# Mutating an antibody Fv against an Lrp/AsnC family regulator

The starting design was an antibody Fv modelled against an Lrp/AsnC family transcriptional regulator from Falsirhodobacter. All structures and outcomes here are computed predictions, untested by experiment.

Target sequence: MICVFVQFRCAPGKTYEVADAIYDREVVSELYSTSGEWDLMAKVYIPEGSDVGHWLSERLFDIPHIQRTLTTMTFKAF

Starting design: VH: QVQLQETGGGLVQPGASMKLSCKASGFKYDFQRMYWVRQRPGQGLEWVAWINMDIGATDYNDKVKGRATITRDTSSNTAYLQMSSLTSEDTAVYYCARRYSGLAYWGQGTTVTVSS VL: DIVLTQTPLTLPVSPGQRATISCRASQSLYHLFGNILQWYQQKPGQPPKLLVYWATRLASGVPARFSGSGSGTDFTLTIHPVEPEDFATYFCQQSNFKTMTFGGGTKLEIK

Modelled complex:
């Protein structure tokens, strides 16, 4: 499994609805409400050898009211 | 239309094994968890296990750990619950369920009766 | 493990009255935007039916006479007014990302 972080910018007033839909997909290990430019941050474990962009698009990025996403790859924990 | 259908219930002897099936059809996604929940006669609901239909990750209620194995066949969108060393305490209606804000989708259940 | 304790076990009410069912959790169910607690209705010979999710939100098609409230460890399902079709057993349920537990149930009875 590889670990990635996904941040979501949601349409105004829709963050709860997006978060609830993310939970229903049952693919994230942790989900946080965040301040600043982004509304949500998810920690996701993805099978090794997967196309990360495709894997996330099939499972998360079709959720209504997502305006932008940022995926941060990880390589090593310190 | 979305549908969950359990099969494989019936009468079994104490100490025997069983294998239950849950087929999902009509759902938009094929990667969500499938949940098994049982209900003993005249009693409440008890979670048994779940399987992630995509990656095969599982978890089990402590009461069935070591006796239960949940598997899936992704090509048929079917989950399986196998249990061994059955006792009268395993007599129940077994439901499969899927989440949409809560367990919003349930099958009609399949009855397992463990009697001597 | 999170234990859910429902009270009362049996609740006799007349149609038109208010029914109040309690669920107490052994630890807080608050997470992110609310409390992850569900309520289900079950009639004999049928699977459970989801009524309330996130403690206070009605599932699709559920009549407005049902309401959920509470926060942290103490939760309530209220039915007002009680209709004849509401006589059934009610379960609370919590889930985290790993396990789920159900309350023991409350049977709503006529009279």
């Amino acid at each position: 499994m590889i670990c990635v972080f996904v941040q979501f910018r949601c349409a105004p007033g829709k963050t709860y609805e997006v978060a609830d839909a993310i939970y229903d997909r049952e693919v994230v290990s942790e989900l946080y409400s965040t301040s600043g430019e982004w509304d949500l941050m998810a920690k996701v474990y993805i099978p090794e050898g997967s196309d990360v962009g495709h894997w996330l698009s099939e499972r998360l990025f079709d959720i209504p009211h997502i305006q932008r996403t940022l995926t941060t790859m990880t390589f090593k924990a310190f | 239309q979305v549908q969950l259908q359990e099969t494989g219930g019936g009468l079994v002897q104490p100490g025997a094994s069983m294998k239950l099936s849950c087929k999902a059809s009509g759902f938009k996604y094929d990667f969500q968890r499938m949940y098994w929940v049982r209900q003993r006669p005249g009693q409440g609901l008890e979670w048994v296990a779940w399987i992630n239909m995509d990656i095969g990750a599982t978890d089990y209620n402590d009461k069935v750990k070591g006796r239960a194995t949940i598997t899936r066949d992704t090509s048929s969108n079917t989950a399986y619950l196998q249990m061994s060393s059955l006792t009268s305490e395993d007599t129940a209606v077994y439901y499969c369920a899927r989440r949409y804000s809560g367990l919003a989708y349930w099958g009609q259940g399949t009855t397992v009766t463990v009697s001597s | 493990d999170i234990v859910l304790t429902q009270t009362p076990l049996t609740l006799p009410v007349s149609p038109g009255q208010r029914a109040t069912i309690s669920c107490r959790a052994s630890q807080s169910l608050y997470h992110l935007f609310g409390n992850i607690l569900q309520w289900y209705q079950q009639k004999p010979g049928q699977p459970p039916k989801l009524l309330v999710y996130w403690a206070t939100r009605l599932a699709s098609g559920v009549p407005a006479r049902f309401s959920g409230s509470g926060s942290g460890t103490d939760f309530t399902l209220t039915i007002h007014p009680v209709e004849p079709e509401d006589f059934a057993t009610y379960f609370c349920q919590q889930s985290n990302f790993k396990t789920m537990t159900f309350g023991g149930g409350t049977k709503l009875e006529i009279k």

Numbering runs sequentially along each chain, not by an antibody scheme. The Fv straddled the target's helix carrying Tyr16, Asp20, Tyr23 and Asp24. VL covered its aromatic residues and the neighbouring strand, while VH reached Asp24, Arg25, the loop residue Glu26 and, on another helix, Arg59. Each variant was built on the incumbent, the best design up to that point.

## Variant 1

VH D54I, VH Y100N and VL W54V came together. VH Asp54 had formed a salt bridge with target Arg59, and VH Tyr100 had grazed Asp24. VL Trp54 had lain against target Tyr16 and Tyr23 and hydrogen-bonded to Asp20.

The variant ranked far lower, with no reliable pose. Losing both a charge pair and a broad aromatic surface may explain it.

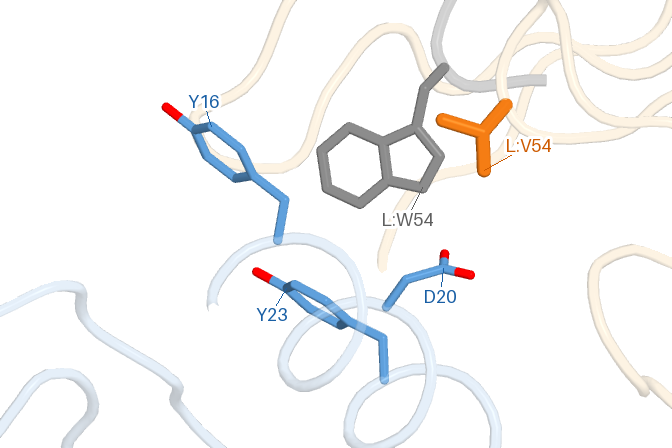
VL W54V near target Tyr16, Asp20 and Tyr23, with the old side chain gray, the new one orange and target residues blue. Only one of the repeated predictions is pictured each time, with dashes for its possible hydrogen bonds; some don't hold up in repeat predictions, and the text doesn't count them.

## Variant 2

VH D54M replaced the partner of target Arg59, and VL H31A replaced a histidine that touched and hydrogen-bonded to target Tyr23.

Predicted affinity was much lower, and the complex could not be placed confidently. Neither replacement could supply the original polar interaction, a plausible cause.

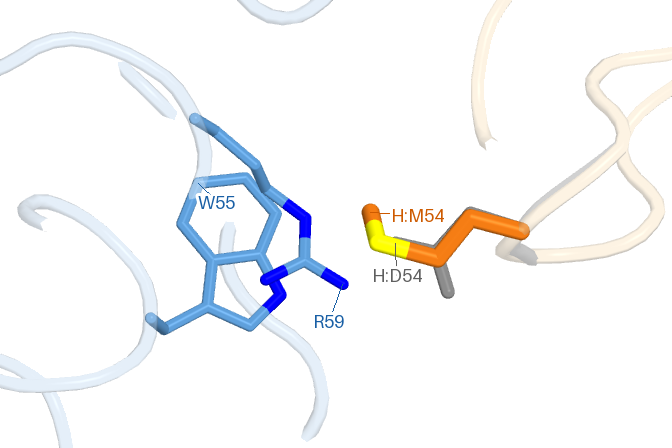
VH D54M near target Trp55 and Arg59, with the variant laid onto the earlier pose.

## Variant 3

VH F31L changed a CDR-H1 ring resting on target Arg25, Val27 and Arg59. VL Y53F changed a framework residue that only brushed target Tyr16 and Asp20.

This pair came out far behind in the prediction, without a trustworthy pose. Leucine may have covered the arginines less well than a flat ring, though the lost VL hydroxyl could also have mattered.

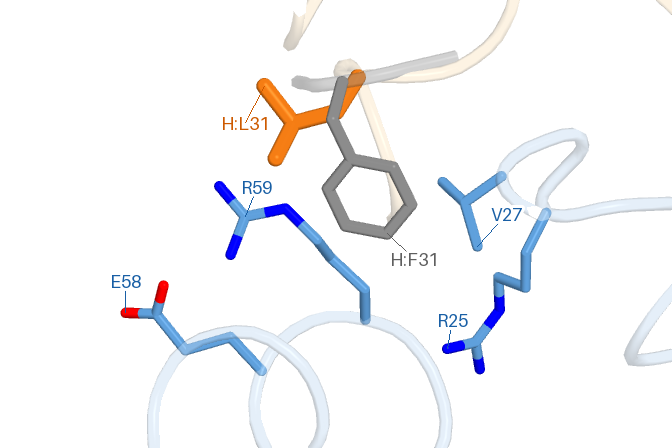
VH F31L among target Arg25, Val27, Glu58 and Arg59.

## Variant 4

VH took A57I, R99N and S101K. Ala57 had no stable contact. Arg99 had touched target Tyr23, Asp24 and Glu26, salt-bridging Asp24 and hydrogen-bonding to the Tyr23 backbone. Ser101 had hydrogen-bonded to target Asp20 and Asp24.

The variant was predicted to bind better and became the incumbent. VH Lys101 formed salt bridges with both aspartates and kept the backbone bond to Asp24. VH Asn99 touched only Glu26, Ile57 made no lasting contact, and VL Trp54 lost its Tyr16 contact and Asp20 bond. Moving the positive charge along CDR-H3 may have suited the acidic helix.

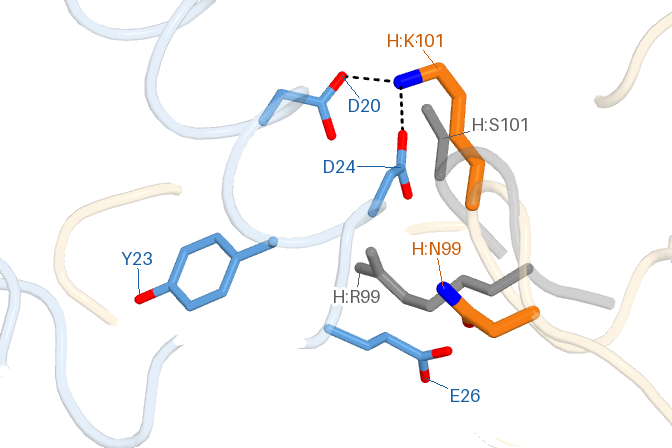
VH R99N and S101K beside target Asp20, Tyr23, Asp24 and Glu26.

## Variant 5

VH Q32L changed a residue hydrogen-bonded to the target's Asp24 backbone, and VH K101Y changed the lysine bridging Asp20 and Asp24.

The predicted effect was negative. VH Leu32 leaned on target Arg25, while VH Tyr101 lay against both aspartates and retained the backbone bond. Packing probably compensated poorly for the lost polar interactions.

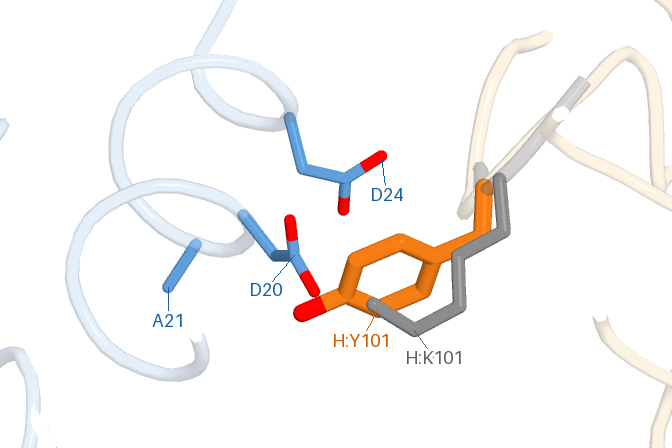
VH K101Y beside target Asp20, Ala21 and Asp24.

## Variant 6

VH T58P altered a CDR-H2 position without stable contacts, and VH Y100D replaced a ring now resting on target Asp24.

The variant ranked higher, and both mutations were carried forward. VH Pro58 stayed off the target, VH Asp100 sat near the like-charged Asp24, and VH Lys101 lost both salt bridges. New hydrogen bonds joined VH Asn99 to the Asp24 backbone and VL Ser95 to target Tyr23. The contacts do not readily explain the gain, though proline may have stiffened its loop.

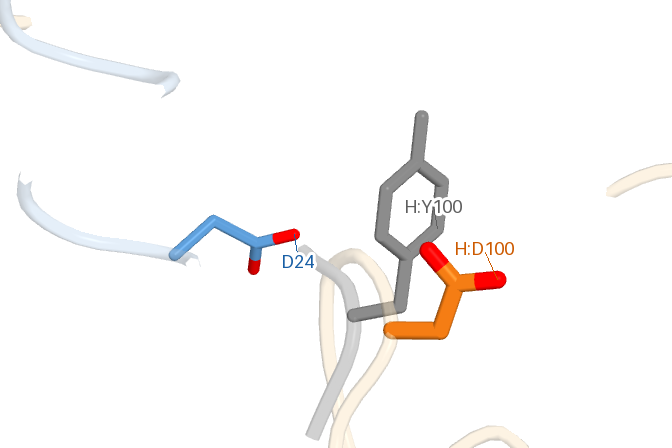
VH Y100D next to target Asp24.

## Variant 7

VL N96K and F97Q changed CDR-L3. Asn96 had made a backbone hydrogen bond to target Tyr23, and Phe97 had covered Tyr23 and the stretch from Val28 to Leu31.

Predicted affinity was lower. Neither new residue held a contact, and VL Ile36 and Ser95 also let go of Tyr23. The patch probably needed a nonpolar cover that glutamine could not provide.

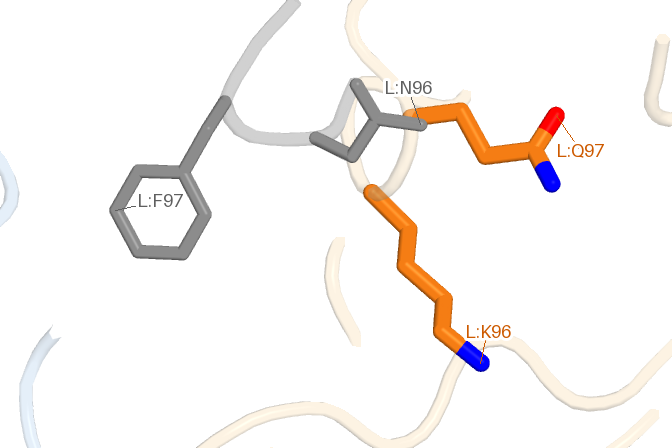
VL F97Q and N96K, with the old binder laid onto the new pose and no target residue near enough to draw.

## Variant 8

VH Y29N and Y35H replaced tyrosines that touched and hydrogen-bonded to target Arg25 and Glu26, respectively.

The pair came out behind in the prediction. VH Asn29 lost Arg25, and VH His35 kept the Glu26 bond without the packing. VH Gln32 picked up contacts with both target residues, apparently too little to replace the tyrosines.

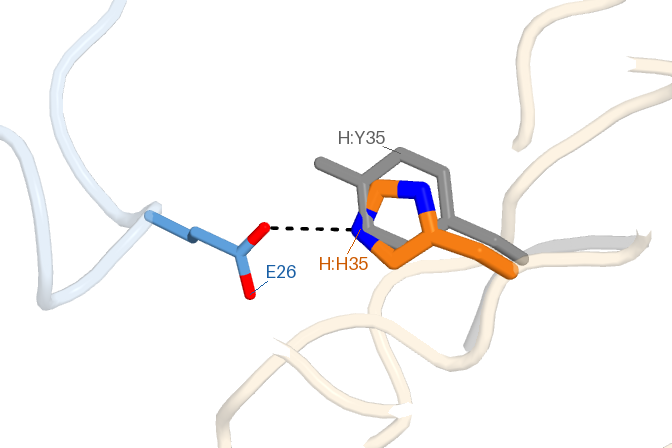
VH Y35H beside target Glu26.

## Variant 9

VH F31Y added a hydroxyl to the ring on target Arg25, Val27 and Arg59. VL I36R replaced a side chain touching target Tyr23.

This variant was predicted to bind worse. VH Tyr31 kept the same partners, and VL Arg36 added a salt bridge to Asp20 while still touching Tyr23. However, VL Leu32, Ser95 and Phe97 each lost a contact, suggesting that the surrounding fit was disturbed.

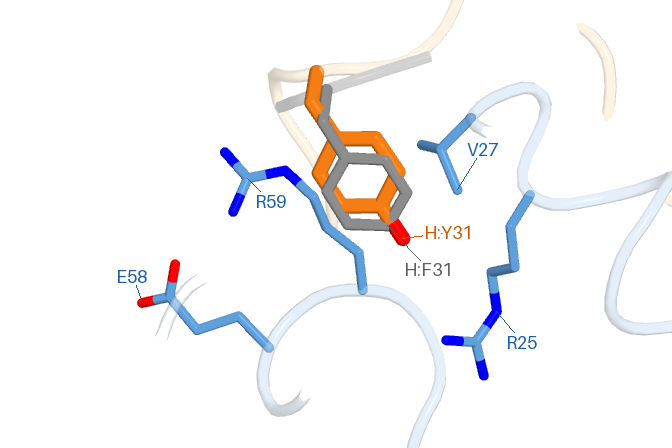
VH F31Y among target Arg25, Val27, Glu58 and Arg59.

## Variant 10

The mutations were VH Q32W, VL L32V and VL S95F. VH Gln32 had bonded to the target's Asp24 backbone, VL Leu32 had covered strand residues Leu31, Tyr32 and Ser33, and VL Ser95 had bonded to Tyr23.

The predicted effect was strongly negative. VH Trp32 kept the bond and added contact with Arg25, but VL Val32 only skimmed Tyr16 and Ser33, and VL Phe95 hardly reached Glu26. Poorer strand coverage and the lost serine bond were likely contributors.

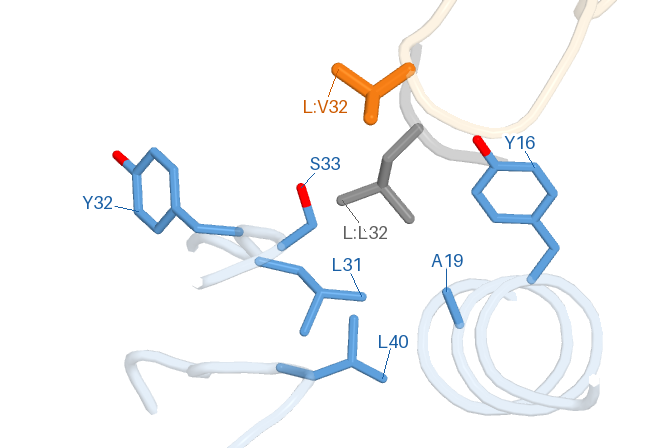
VL L32V near target Tyr16, Ala19, Leu31, Tyr32, Ser33 and Leu40.

## Variant 11

VH Y29M replaced the tyrosine on target Arg25, and VH D54E lengthened the acid paired with Arg59.

The variant ranked lower. VH Glu54 kept the salt bridge and gained contact with target Trp55, including a hydrogen bond. VH Met29 touched Arg25 without bonding to it, and VL Arg57 lost a salt bridge to target Asp20. Those losses may have outweighed the gain.

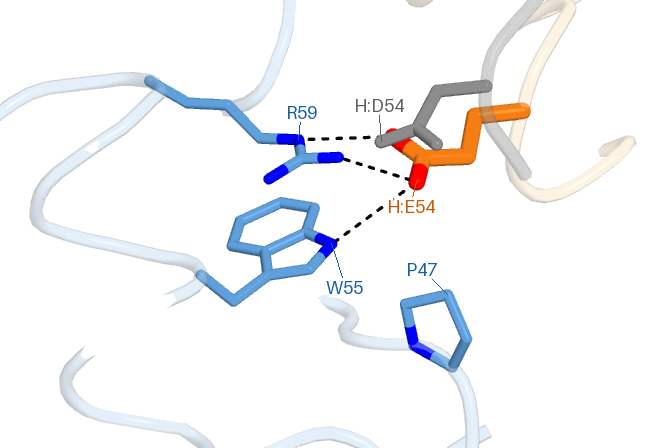
VH D54E near target Pro47, Trp55 and Arg59.

## Variant 12

VH Y29H and D54E changed the same partners of target Arg25 and Arg59. VL F33L replaced a ring spanning target Ala19, Asp20, Tyr23 and Leu31.

Here the prediction put the variant behind the incumbent. VH Glu54 held Arg59, but VH His29 scarcely met Arg25, VL Leu33 reached only Ala19 and Leu31, and VL Arg57 again lost its Asp20 bridge. The smaller side chains probably left too much uncovered.

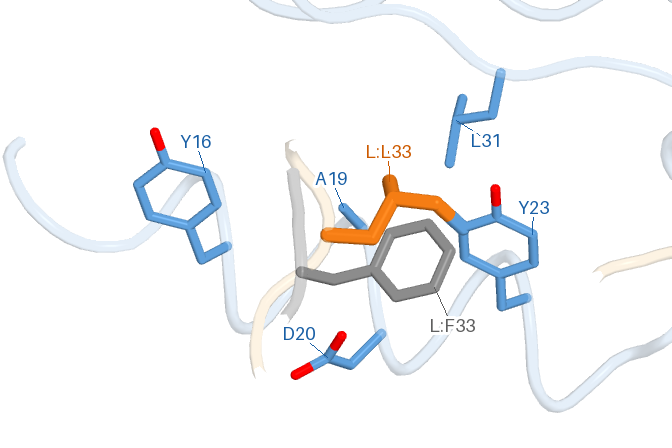
VL F33L near target Tyr16, Ala19, Asp20, Tyr23 and Leu31.

## Variant 13

VH Q32N shortened the amide bonded to the target's Asp24 backbone. VL L32Y enlarged the residue on the Leu31 to Ser33 strand.

Binding was predicted to be worse. VH Asn32 hydrogen-bonded to the Asp24 and Arg25 backbones and to Glu26, but VL Tyr32 found no stable contact. With valine also fitting poorly, leucine's shape seemed well matched to this strand.

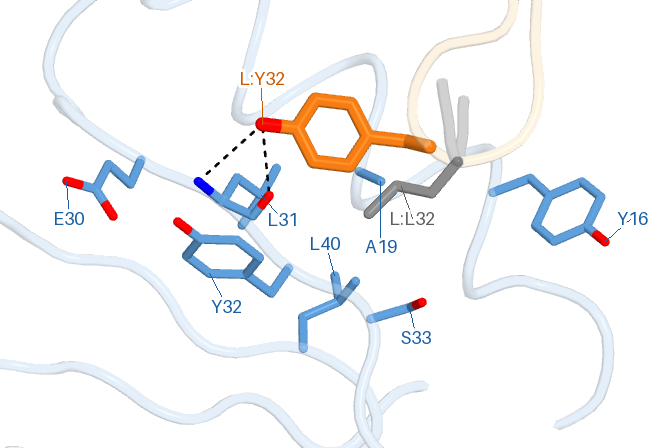
VL L32Y near target Tyr16, Ala19, Leu40 and the Glu30 to Ser33 strand.

## Variant 14

VH F31E replaced the ring on target Arg25, Val27 and Arg59. VL I36Y and F97W enlarged residues touching target Tyr23, with Phe97 also covering Val28 to Glu30 and Leu31.

Predicted affinity fell far below the incumbent's, and the pose shifted. VH Glu31 salt-bridged Arg59, VL Tyr36 bonded to Asp20, and VL Trp97 lay on Tyr23 and Asp24, away from the strand. VH Tyr29 left Arg25 for Glu58. The new polar bonds apparently could not repay the displaced packing.

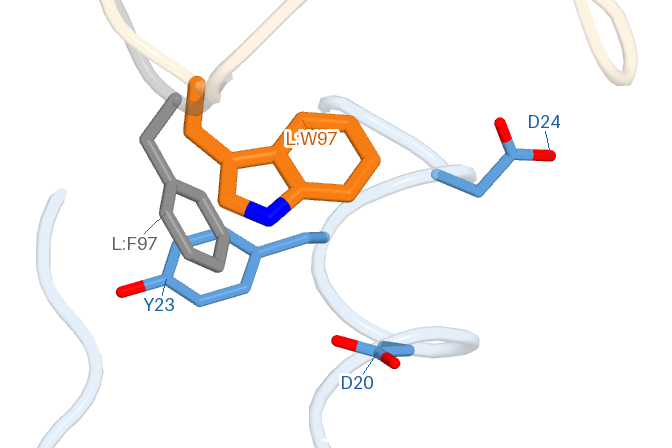
VL F97W near target Asp20, Tyr23 and Asp24, with the old binder laid onto the new pose.

## Variant 15

VH Y29G removed the side chain on target Arg25, and VL S95I replaced the serine bonded to target Tyr23.

The result ranked much lower. VH Gly29 made no lasting contact, while VL Ile95 bonded to Tyr23 through backbone. Uncovering Arg25 probably hurt, and so may the added bulk, since both variants that enlarged VL Ser95 fell far behind.

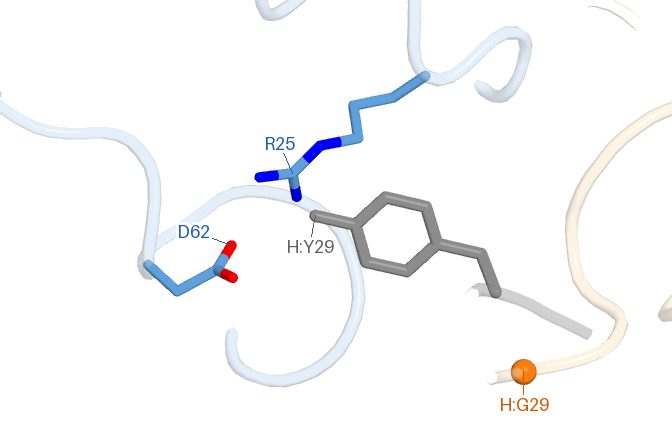
VH Y29G near target Arg25 and Asp62.

## Variant 16

VL H31F and N35D changed CDR-L1 residues that had no stable target contact in the incumbent.

The variant came out ahead in the prediction and took over as incumbent. VL Phe31 settled against target Tyr23 and Leu31, while VL Asp35 stayed clear. Extra hydrophobic packing was the likeliest reason, though the mutations were not tried separately.

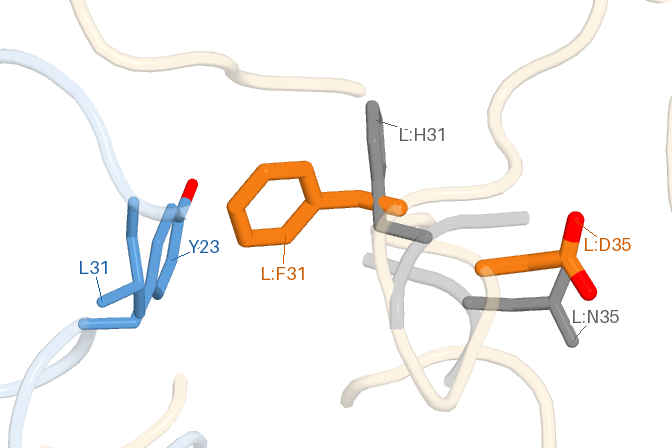
VL H31F and N35D, shown with target Tyr23 and Leu31.

## Variant 17

VH N52K and I57F changed CDR-H2, where Asn52 had grazed target Glu26 and Ile57 had come to rest on target Met1.

The predicted effect was positive, and both were kept. VH Lys52 hydrogen-bonded to the Glu26 backbone, VH Phe57 made no stable contact, and VL Trp54 gained contact with target Asp24. Lysine's longer reach to the loop may have helped.

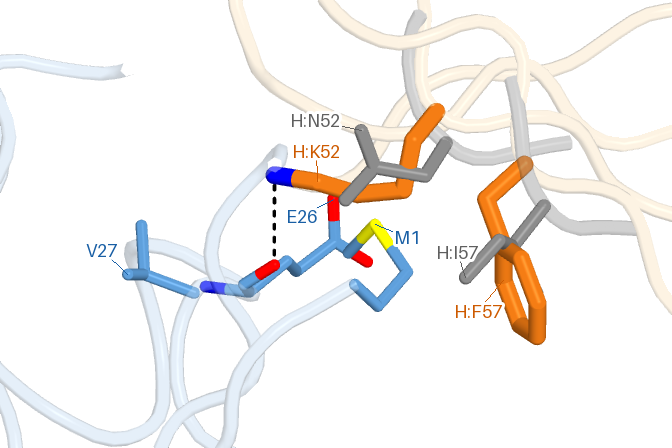
VH N52K and I57F near target Met1, Glu26 and Val27.

## The final design and what this target wants

Variant 17 was the overall best, ranking far above the start with a confidently predicted interface. It carried VH N52K, A57F, T58P, R99N, Y100D and S101K, plus VL H31F and N35D.

Final design: VH: QVQLQETGGGLVQPGASMKLSCKASGFKYDFQRMYWVRQRPGQGLEWVAWIKMDIGFPDYNDKVKGRATITRDTSSNTAYLQMSSLTSEDTAVYYCARNDKGLAYWGQGTTVTVSS VL: DIVLTQTPLTLPVSPGQRATISCRASQSLYFLFGDILQWYQQKPGQPPKLLVYWATRLASGVPARFSGSGSGTDFTLTIHPVEPEDFATYFCQQSNFKTMTFGGGTKLEIK

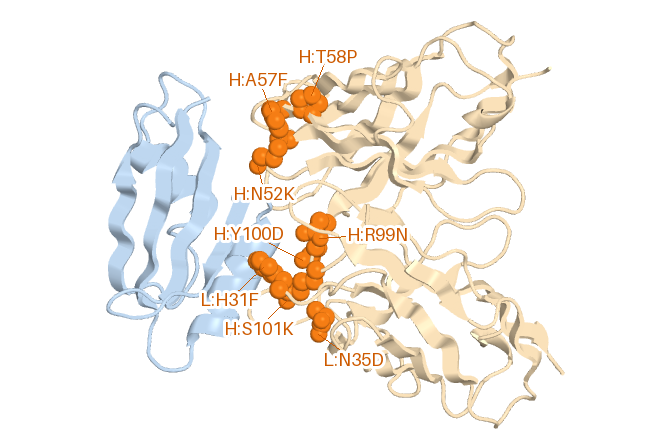
The final complex, with the target pale blue, the binder pale orange and side chains differing from the start as orange spheres.

Mutations always came in groups, so single-position preferences are inferences. The predictions favored a nonpolar cover over target Tyr23 and the adjacent helix and strand: phenylalanines at VL 31, 33 and 97, leucine at VL 32 and isoleucine at VL 36. Target Arg25 was best served by VH Tyr29 and Phe31, and Arg59 by VH Asp54.

Along target Asp20, Asp24 and Glu26, the predictions favored hydrogen-bond donors and basic residues: VH Gln32, Tyr35, Lys52, Asn99 and Lys101, and VL Arg57, with VL Trp54 lying against the aspartates. They disfavored variants that shrank the contacting aromatics, resized VL Leu32, enlarged VL Ser95 or removed the acid at VH 54. Added salt bridges did not rescue variants that lost packing.